The target is a DUF2285 domain-containing protein from Mycobacteriaceae.

Target sequence: MGKWDDDIPLQPRGSVQPSSVAALLRTLKLTDASEHDQSAGIRAWLKNHKPSPGMEYSLRRKGYGSLLDSRATA

Starting antibody Fv, with heavy (HC) and light (LC) chains each numbered sequentially: VH: EVQLVQSGAEVKKPGESLKISCKASGYSSTNRWIGWVRQMPGKGLEWMGIINLDNSDTRYSPSFQGQVTISADKSISTAYLQWSSLKASDTAMYYCARFNKLDGAAEYWGQGTLVTVSS VL: DIQMTQSPSSLSASVGDRVTITCQASQDIKRDLNWYQQKPGKAPKLLIYDAFELDTGVPSRFSGSGSGTDFTLTISSLQPEDIATYYCQQYSGNFRFTFGQGTKVEIK

The two are predicted to dock like this:
């Protein structure tokens, strides 16, 4: 799991952030990965980024709301 | 690399049957949905239906339900579109595309199969 | 089913013009809308997904906006290679996708 964090780009191009789960997965090169690896990638990304309101909406709508709630209690 | 390769052009007569194919290469654990899109000459895009290559879960547009059959062969990653009895109005370009599960977007398209049905 | 209505059906503009194409859904589709470009004789190409997100390699002069029922595709400075027909596509209806009827863009 720590190896996962090392593979995630920490500095996306300019100030542009993905605004949806699908866009985030494309950025992480996980679009075609397993659901497990997709979830792990999203979790790792959230450790290093504050999601925009659009990204938060998308995360909740696509079933990743628990990952947001975990971040908030940290 | 993801590619969708469709079977070749077809010239048919009304009443004949036809089955065209779309072979997907480039593995995906999650994006296993192949959809079919019709484009009649000079007209727009019409979604016909979609199938999951792994379990053959199939969904049809209401306009095409009962008019065509969509099927798949998982072992060769191939989706099919078939008619039991072609009509002249089935003359069109038929595209397949791989749809992303999360955003419904067709990022990858086949080259198209032209089907011509004339007496 | 959800109906998608594009406006205009066709347009003609000069190189460098700002071009705006609209797509209206018959019901609230949130941001579940994609845009495609189709050049004559070619398969469609994805431009924008989730209303706002540019597909890889799409020039930054293309942008998407809107939510709910009203969506816009904008080309900030029309180029000769942008001659095509543009389609919106919704995916909110549980695998019951619908395309708009298309907008043909030409150069004056």
């Amino acid at each position: 799991m720590g190896k996962w964090d090392d593979d995630i780009p920490l500095q996306p191009r300019g100030s542009v952030q993905p605004s949806s789960v699908a866009a985030l997965l494309r950025t992480l090169k996980l679009t075609d990965a397993s659901e497990h690896d997709q979830s792990a990638g999203i979790r790792a990304w959230l450790k290093n980024h504050k999601p925009s309101p659009g990204m938060e909406y998308s995360l909740r709508r696509k079933g990743y709301g628990s990952l947001l709630d975990s971040r908030a209690t940290a | 690399e993801v590619q969708l390769v469709q079977s070749g052009a077809e010239v048919k007569k009304p009443g004949e049957s036809l089955k065209i194919s779309c072979k997907a290469s480039g593995y995906s654990s999650t994006n296993r949905w192949i959809g079919w899109v019709r484009q009649m000459p000079g007209k727009g895009l019409e979604w016909m239906g979609i199938i999951n290559l792994d379990n053959s879960d199939t969904r049809y547009s209401p306009s095409f339900q009962g008019q065509v059959t969509i099927s798949a062969d998982k072992s060769i990653s191939t989706a099919y579109l078939q008619w039991s009895s072609l009509k002249a109005s089935d003359t069109a370009m038929y595209y397949c595309a791989r749809f992303n599960k999360l955003d419904g977007a067709a990022e990858y398209w086949g080259q198209g199969t032209l089907v011509t049905v004339s007496s | 089913d959800i109906q998608m209505t594009q406006s205009p059906s066709s347009l003609s503009a000069s190189v460098g013009d700002r071009v705006t194409i609209t797509c209206q859904a018959s019901q609230d589709i949130k941001r579940d809308l994609n845009w495609y470009q189709q050049k004559p004789g070619k398969a469609p190409k994805l431009l924008i997904y989730d209303a706002f997100e540019l597909d890889t390699g799409v020039p930054s002069r293309f942008s998407g906006s809107g939510s709910g029922t009203d969506f816009t595709l904008t080309i900030s400075s029309l180029q000769p290679e942008d001659i095509a027909t543009y389609y919106c596509q919704q995916y909110s209806g549980n695998f019951r996708f619908t395309f708009g009827q298309g907008t043909k863009v030409e150069i004056k």

Every structure here is computed, and the effect of each substitution is inferred from those predictions rather than measured.

The first variant, LC p.Asp32Glu, lengthens a CDR-L1 side chain that forms a salt bridge with target Arg61. With this substitution, the binder's predicted hold is essentially unchanged. Glutamate keeps the bridge and also reaches target Lys62, so either acid seems to suit this basic patch. The starting design remains the baseline.

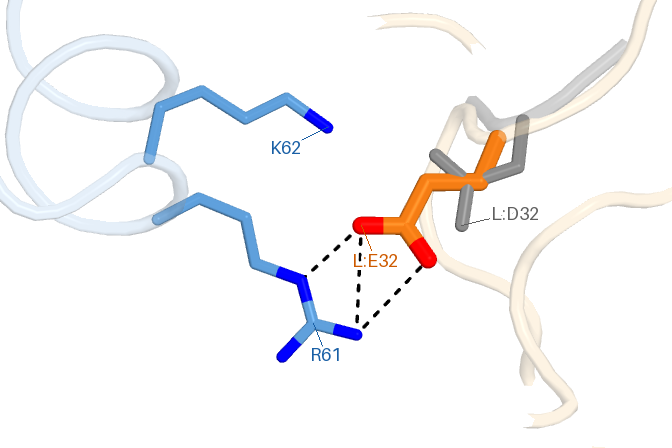
LC p.Asp32Glu beside target Arg61 and Lys62, with the old side chain gray, the new one orange and target residues blue. Only one of the repeated predictions is pictured each time, with dashes for its possible hydrogen bonds; the text counts only contacts that most of the models share.

LC p.Ser92Gln replaces a CDR-L3 serine that has no lasting contact with the target. Provided the glutamine is present, the hold is expected to loosen sharply. The variant has no reliably modelled binding position, so contacts cannot explain the loss.

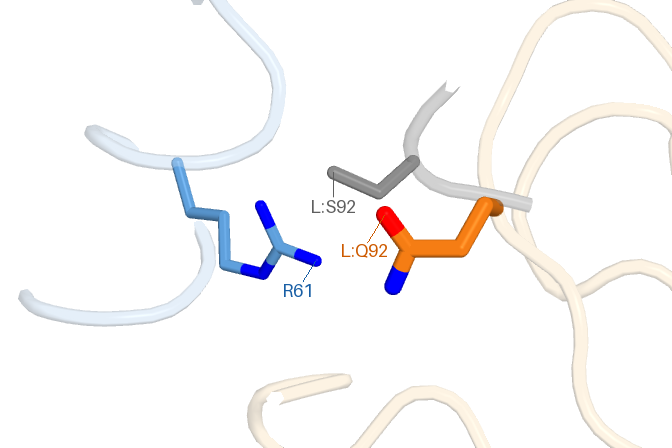
LC p.Ser92Gln near target Arg61.

Next come HC p.Leu102Tyr and LC p.Asp32Ile together. The leucine, in CDR-H3, rests against target Ala22 and hydrogen-bonds through its backbone to target Lys62, while the aspartate pairs with target Arg61. Where both substitutions are made, predicted affinity falls steeply. No convincing complex emerges. The bulky ring, the lost charge or both could be responsible.

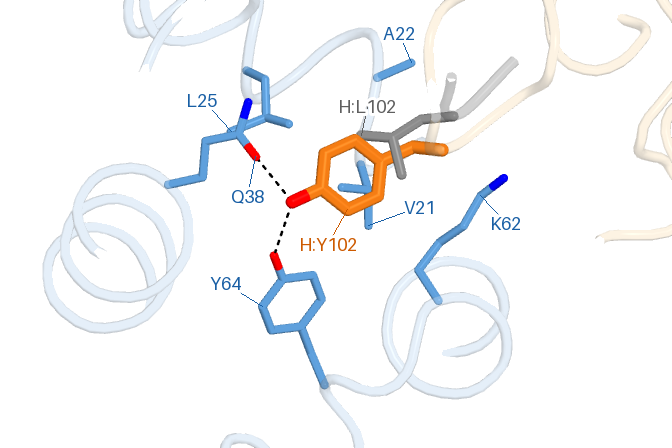
HC p.Leu102Tyr among target Val21, Ala22, Leu25 and Lys62.

HC p.Leu102Asp puts an acid in place of that same leucine, between target Ala22 and Lys62. Edited this way, the binder is predicted to bind more strongly. Aspartate keeps the leucine's contacts, while neighboring HC Lys101 trades a salt bridge with target Glu35 for a hydrogen bond to target Gln38. A small negative side chain may suit the surroundings of target Lys62, although no new salt bridge appears. This variant becomes the baseline.

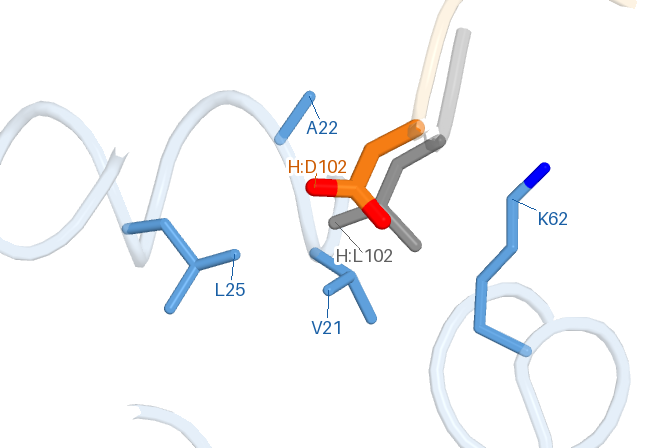
HC p.Leu102Asp with target Val21, Ala22, Leu25 and Lys62.

LC p.Arg96Leu removes a positive charge from a CDR-L3 position with no persistent target contact. Against the baseline, this variant roughly ties on predicted affinity. Leucine does not engage the target either, which probably explains the indifference, and the arginine stays.

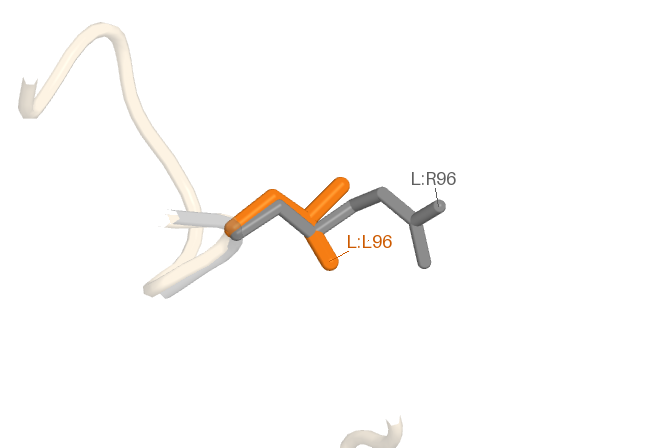
LC p.Arg96Leu, with no target residue close enough to draw.

LC p.Tyr49Thr is paired with LC p.Asp55His. The framework tyrosine lies against target Ala22, Ala23 and Arg26, and the CDR-L2 aspartate only grazes that arginine. With both substitutions, the predicted hold tightens. Histidine now leans on target Arg26, threonine hardly reaches it, and HC Asn31 loses its hydrogen bond to target Asp32. Removing one ring may make room for another beside the arginine, but the contacts do not clearly explain the gain, and neither substitution can be credited alone. Both join the baseline.

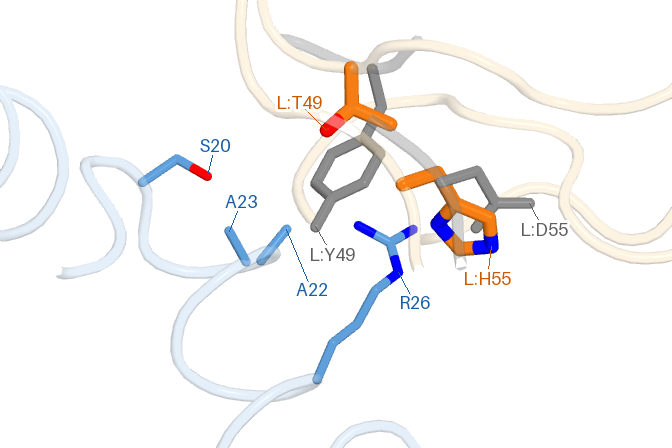
LC p.Tyr49Thr and p.Asp55His around target Ser20, Ala22, Ala23 and Arg26.

The next variant combines HC p.Arg98Lys and HC p.Asp102Val. The arginine forms a salt bridge with target Asp32, and the aspartate touches target Ala22 and Lys62. Provided both are present, the hold is expected to weaken greatly. Lysine keeps the bridge and valine adds contact with target Val21, but HC Ser28 and Ser29 lose their hydrogen bonds to target Asp32. The cost may lie in that loosened CDR-H1 network, the missing acid at HC 102, or both.

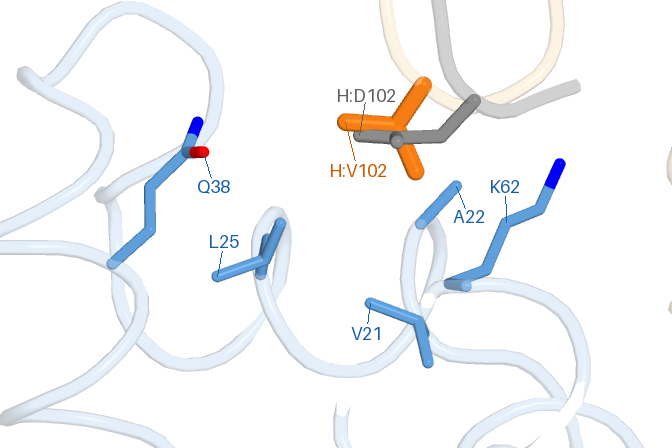
HC p.Asp102Val among target Val21, Ala22, Leu25 and Lys62.

HC p.Asn100Arg alters a CDR-H3 residue that brushes target Ala22, Arg26 and Thr31. Where this substitution is made, computed affinity drops sharply. The binder's placement becomes uncertain, but a long, positive side chain could plausibly crowd the site and repel target Arg26.

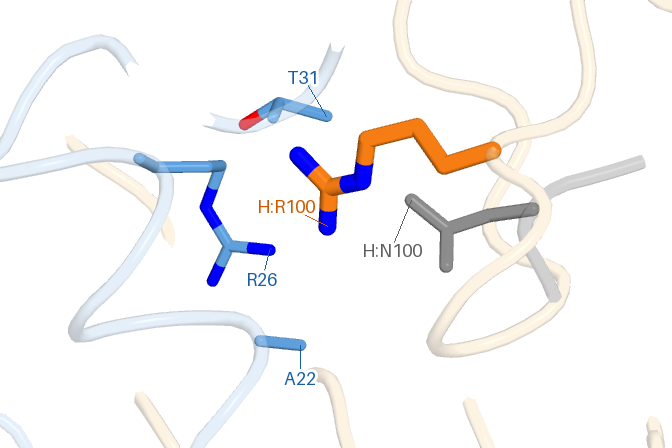
HC p.Asn100Arg near target Ala22, Arg26 and Thr31.

HC p.Asp102Gln and HC p.Asp103Ser neutralize adjacent acids. Both touch target Ala22; the first also bonds through its backbone to target Lys62, and the second pairs with target Arg26. If the binder carries both substitutions, it is predicted to bind far less strongly. No dependable arrangement is found. Losing negative charge beside a basic surface is a likely cause, though the two effects cannot be separated.

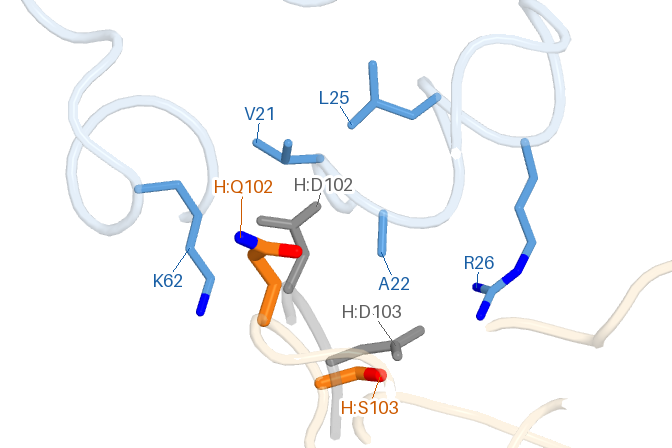
HC p.Asp102Gln and p.Asp103Ser with target Ala22, Arg26 and Lys62.

HC p.Ser29Thr and LC p.Asp50Glu each add a carbon. The serine shares a backbone hydrogen bond with target Asp32 and touches target Ser34, while the aspartate hydrogen-bonds to target Ser20. Against the baseline, this variant loses heavily on predicted affinity. Glutamate keeps its bond, but threonine disengages, and HC Thr30 loses its bonds to the backbone of target Thr31 and Ala33. This suggests a disturbed CDR-H1 fit, though either substitution could contribute.

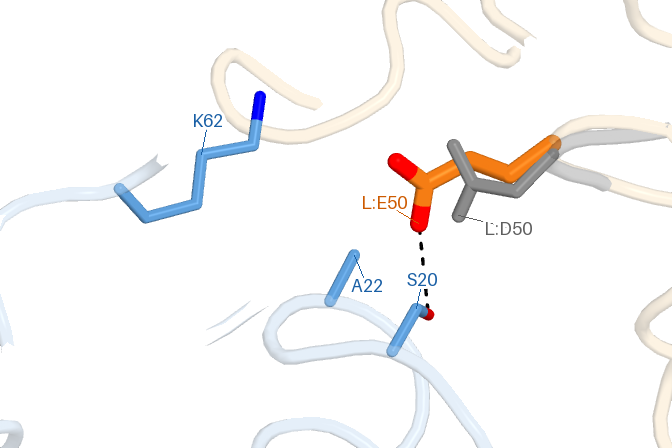
LC p.Asp50Glu near target Ser20, Ala22 and Lys62.

LC p.Arg96Leu returns on the current baseline, where the arginine still sits clear of the target. With this substitution, the modelled hold is about the same. Leucine again finds no partner, consistent with a position outside the interface, and it is not kept.

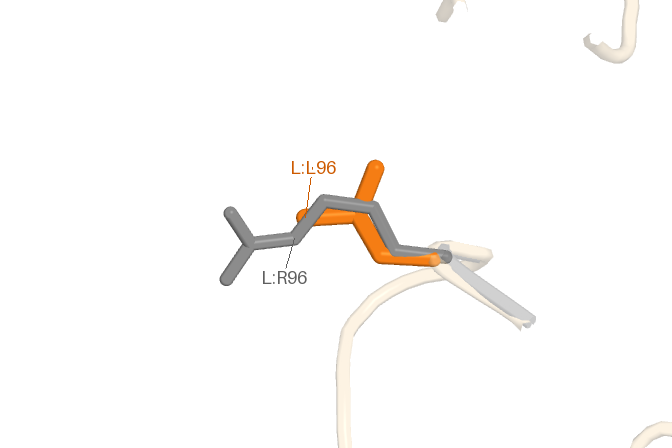
LC p.Arg96Leu, with no target residue within drawing range.

LC p.Glu53Leu comes with LC p.His55Asp, which restores the original residue there. The glutamate hydrogen-bonds to the side chain and backbone of target Ser19 and touches target Ala23; the histidine lies against target Arg26. Provided both substitutions are present, the hold is predicted to loosen markedly. The modelled complex is too uncertain to read. Leucine's side chain cannot form hydrogen bonds, and target Arg26 now has neither Tyr49 nor His55 of the LC beside it, so either loss could matter.

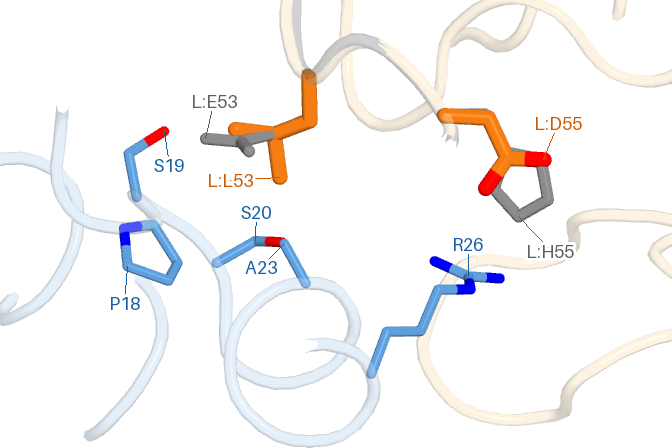
LC p.Glu53Leu and p.His55Asp with target Ser19, Ala23 and Arg26.

HC p.Asp103Glu lengthens the acid that touches target Ala22 and pairs with target Arg26. Where it is made, predicted affinity plunges. No trustworthy binding position remains. Since the charge is preserved, the likely problem is geometry: this site seems to need aspartate's shorter reach.

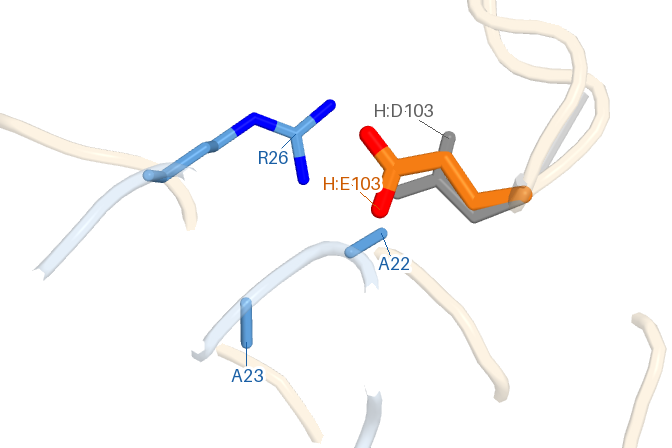
HC p.Asp103Glu beside target Ala22, Ala23 and Arg26.

LC p.Asp32Ser changes the salt-bridge partner of target Arg61. With serine here, the binder is expected to bind less strongly. The new side chain only skims the arginine. Given that glutamate was tolerated, charge appears to matter more than exact length at this position.

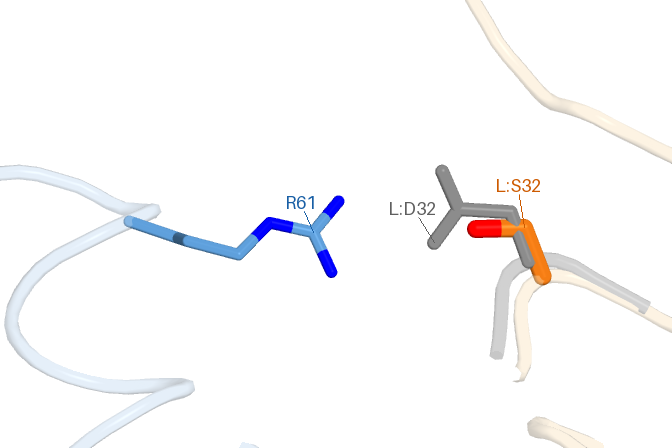
LC p.Asp32Ser facing target Arg61.

HC p.Tyr27Gly and HC p.Thr30Leu both fall in CDR-H1. The tyrosine lightly touches target Asp32. The threonine hydrogen-bonds to target Gln38 and the backbone of target Thr31 and Ala33, and nestles against target Ser34 and Glu35. Against the baseline, this variant loses by a wide margin on predicted affinity. The binder shifts, leucine retains only the contact with target Ser34, and HC Ser28 and Ser29 lose their bonds to target Asp32. The missing hydroxyl at HC 30 and a floppier loop from glycine are both plausible causes.

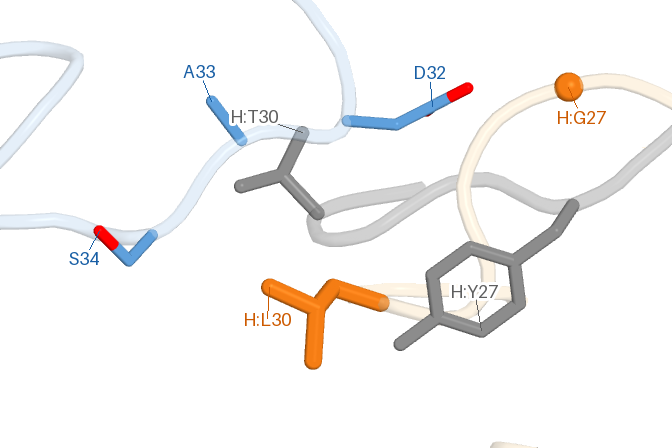
HC p.Tyr27Gly and p.Thr30Leu near target Asp32, Ala33 and Ser34.

HC p.Glu107Ala and LC p.Lys30Ala remove opposite charges. The glutamate forms a salt bridge with target Arg26, while the lysine just reaches target Tyr57 and Arg61. With both substitutions, the predicted hold loosens greatly. HC Ala107 leaves the target, LC Ala30 touches target Arg61, and LC Asp32 gains a bridge to target Lys62. The lost pairing with target Arg26 is the likelier cause, though it is not tested alone.

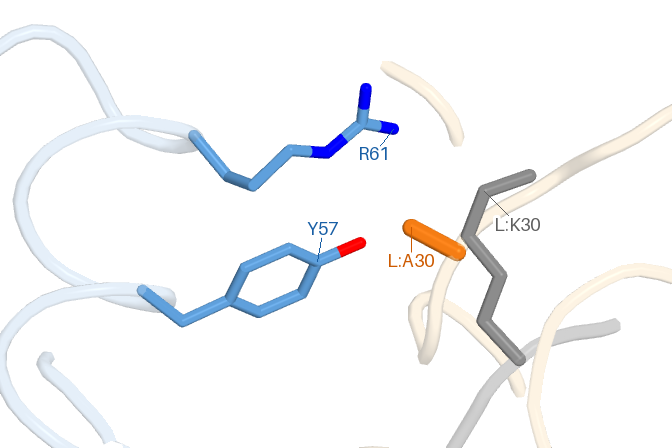
LC p.Lys30Ala near target Tyr57 and Arg61.

The best design overall carries HC p.Leu102Asp, LC p.Tyr49Thr and LC p.Asp55His. It is predicted to bind far better than the starting design, with moderate confidence in the modelled interface.

Final sequence: VH: EVQLVQSGAEVKKPGESLKISCKASGYSSTNRWIGWVRQMPGKGLEWMGIINLDNSDTRYSPSFQGQVTISADKSISTAYLQWSSLKASDTAMYYCARFNKDDGAAEYWGQGTLVTVSS VL: DIQMTQSPSSLSASVGDRVTITCQASQDIKRDLNWYQQKPGKAPKLLITDAFELHTGVPSRFSGSGSGTDFTLTISSLQPEDIATYYCQQYSGNFRFTFGQGTKVEIK

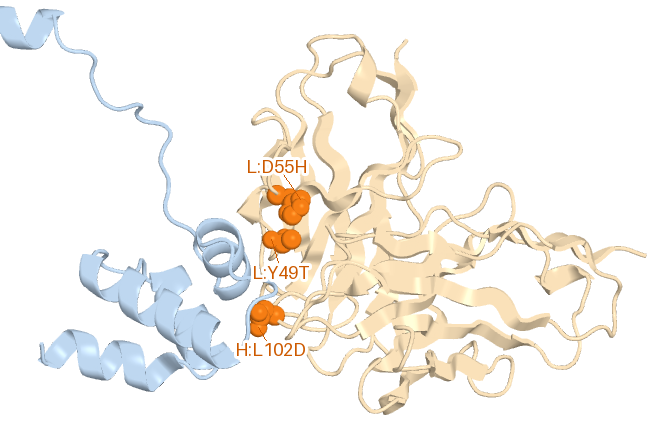
The final complex, with the target pale blue, the binder pale orange and side chains that differ from the start as orange spheres.

For this target, the predictions favor acids facing its basic residues. Target Arg26 pairs with HC Asp103, where glutamate is a poor substitute, and with HC Glu107. It is also flanked by LC His55, favored together with LC Thr49. Target Arg61 takes either aspartate or glutamate at LC 32, and aspartate is preferred to leucine at HC 102, near target Lys62.

The rest of the modelled interface is largely polar. HC Ser28, Ser29, Thr30 and Asn31 hydrogen-bond along target Thr31 to Ala33, with HC Arg98 countering target Asp32. LC Asp50 and Glu53 hold target Ser20 and Ser19, respectively. The predictions argue against disturbing these networks, stripping the interface acids, or introducing arginine at HC 100 or glutamine at LC 92, even though the residues there make little direct contact.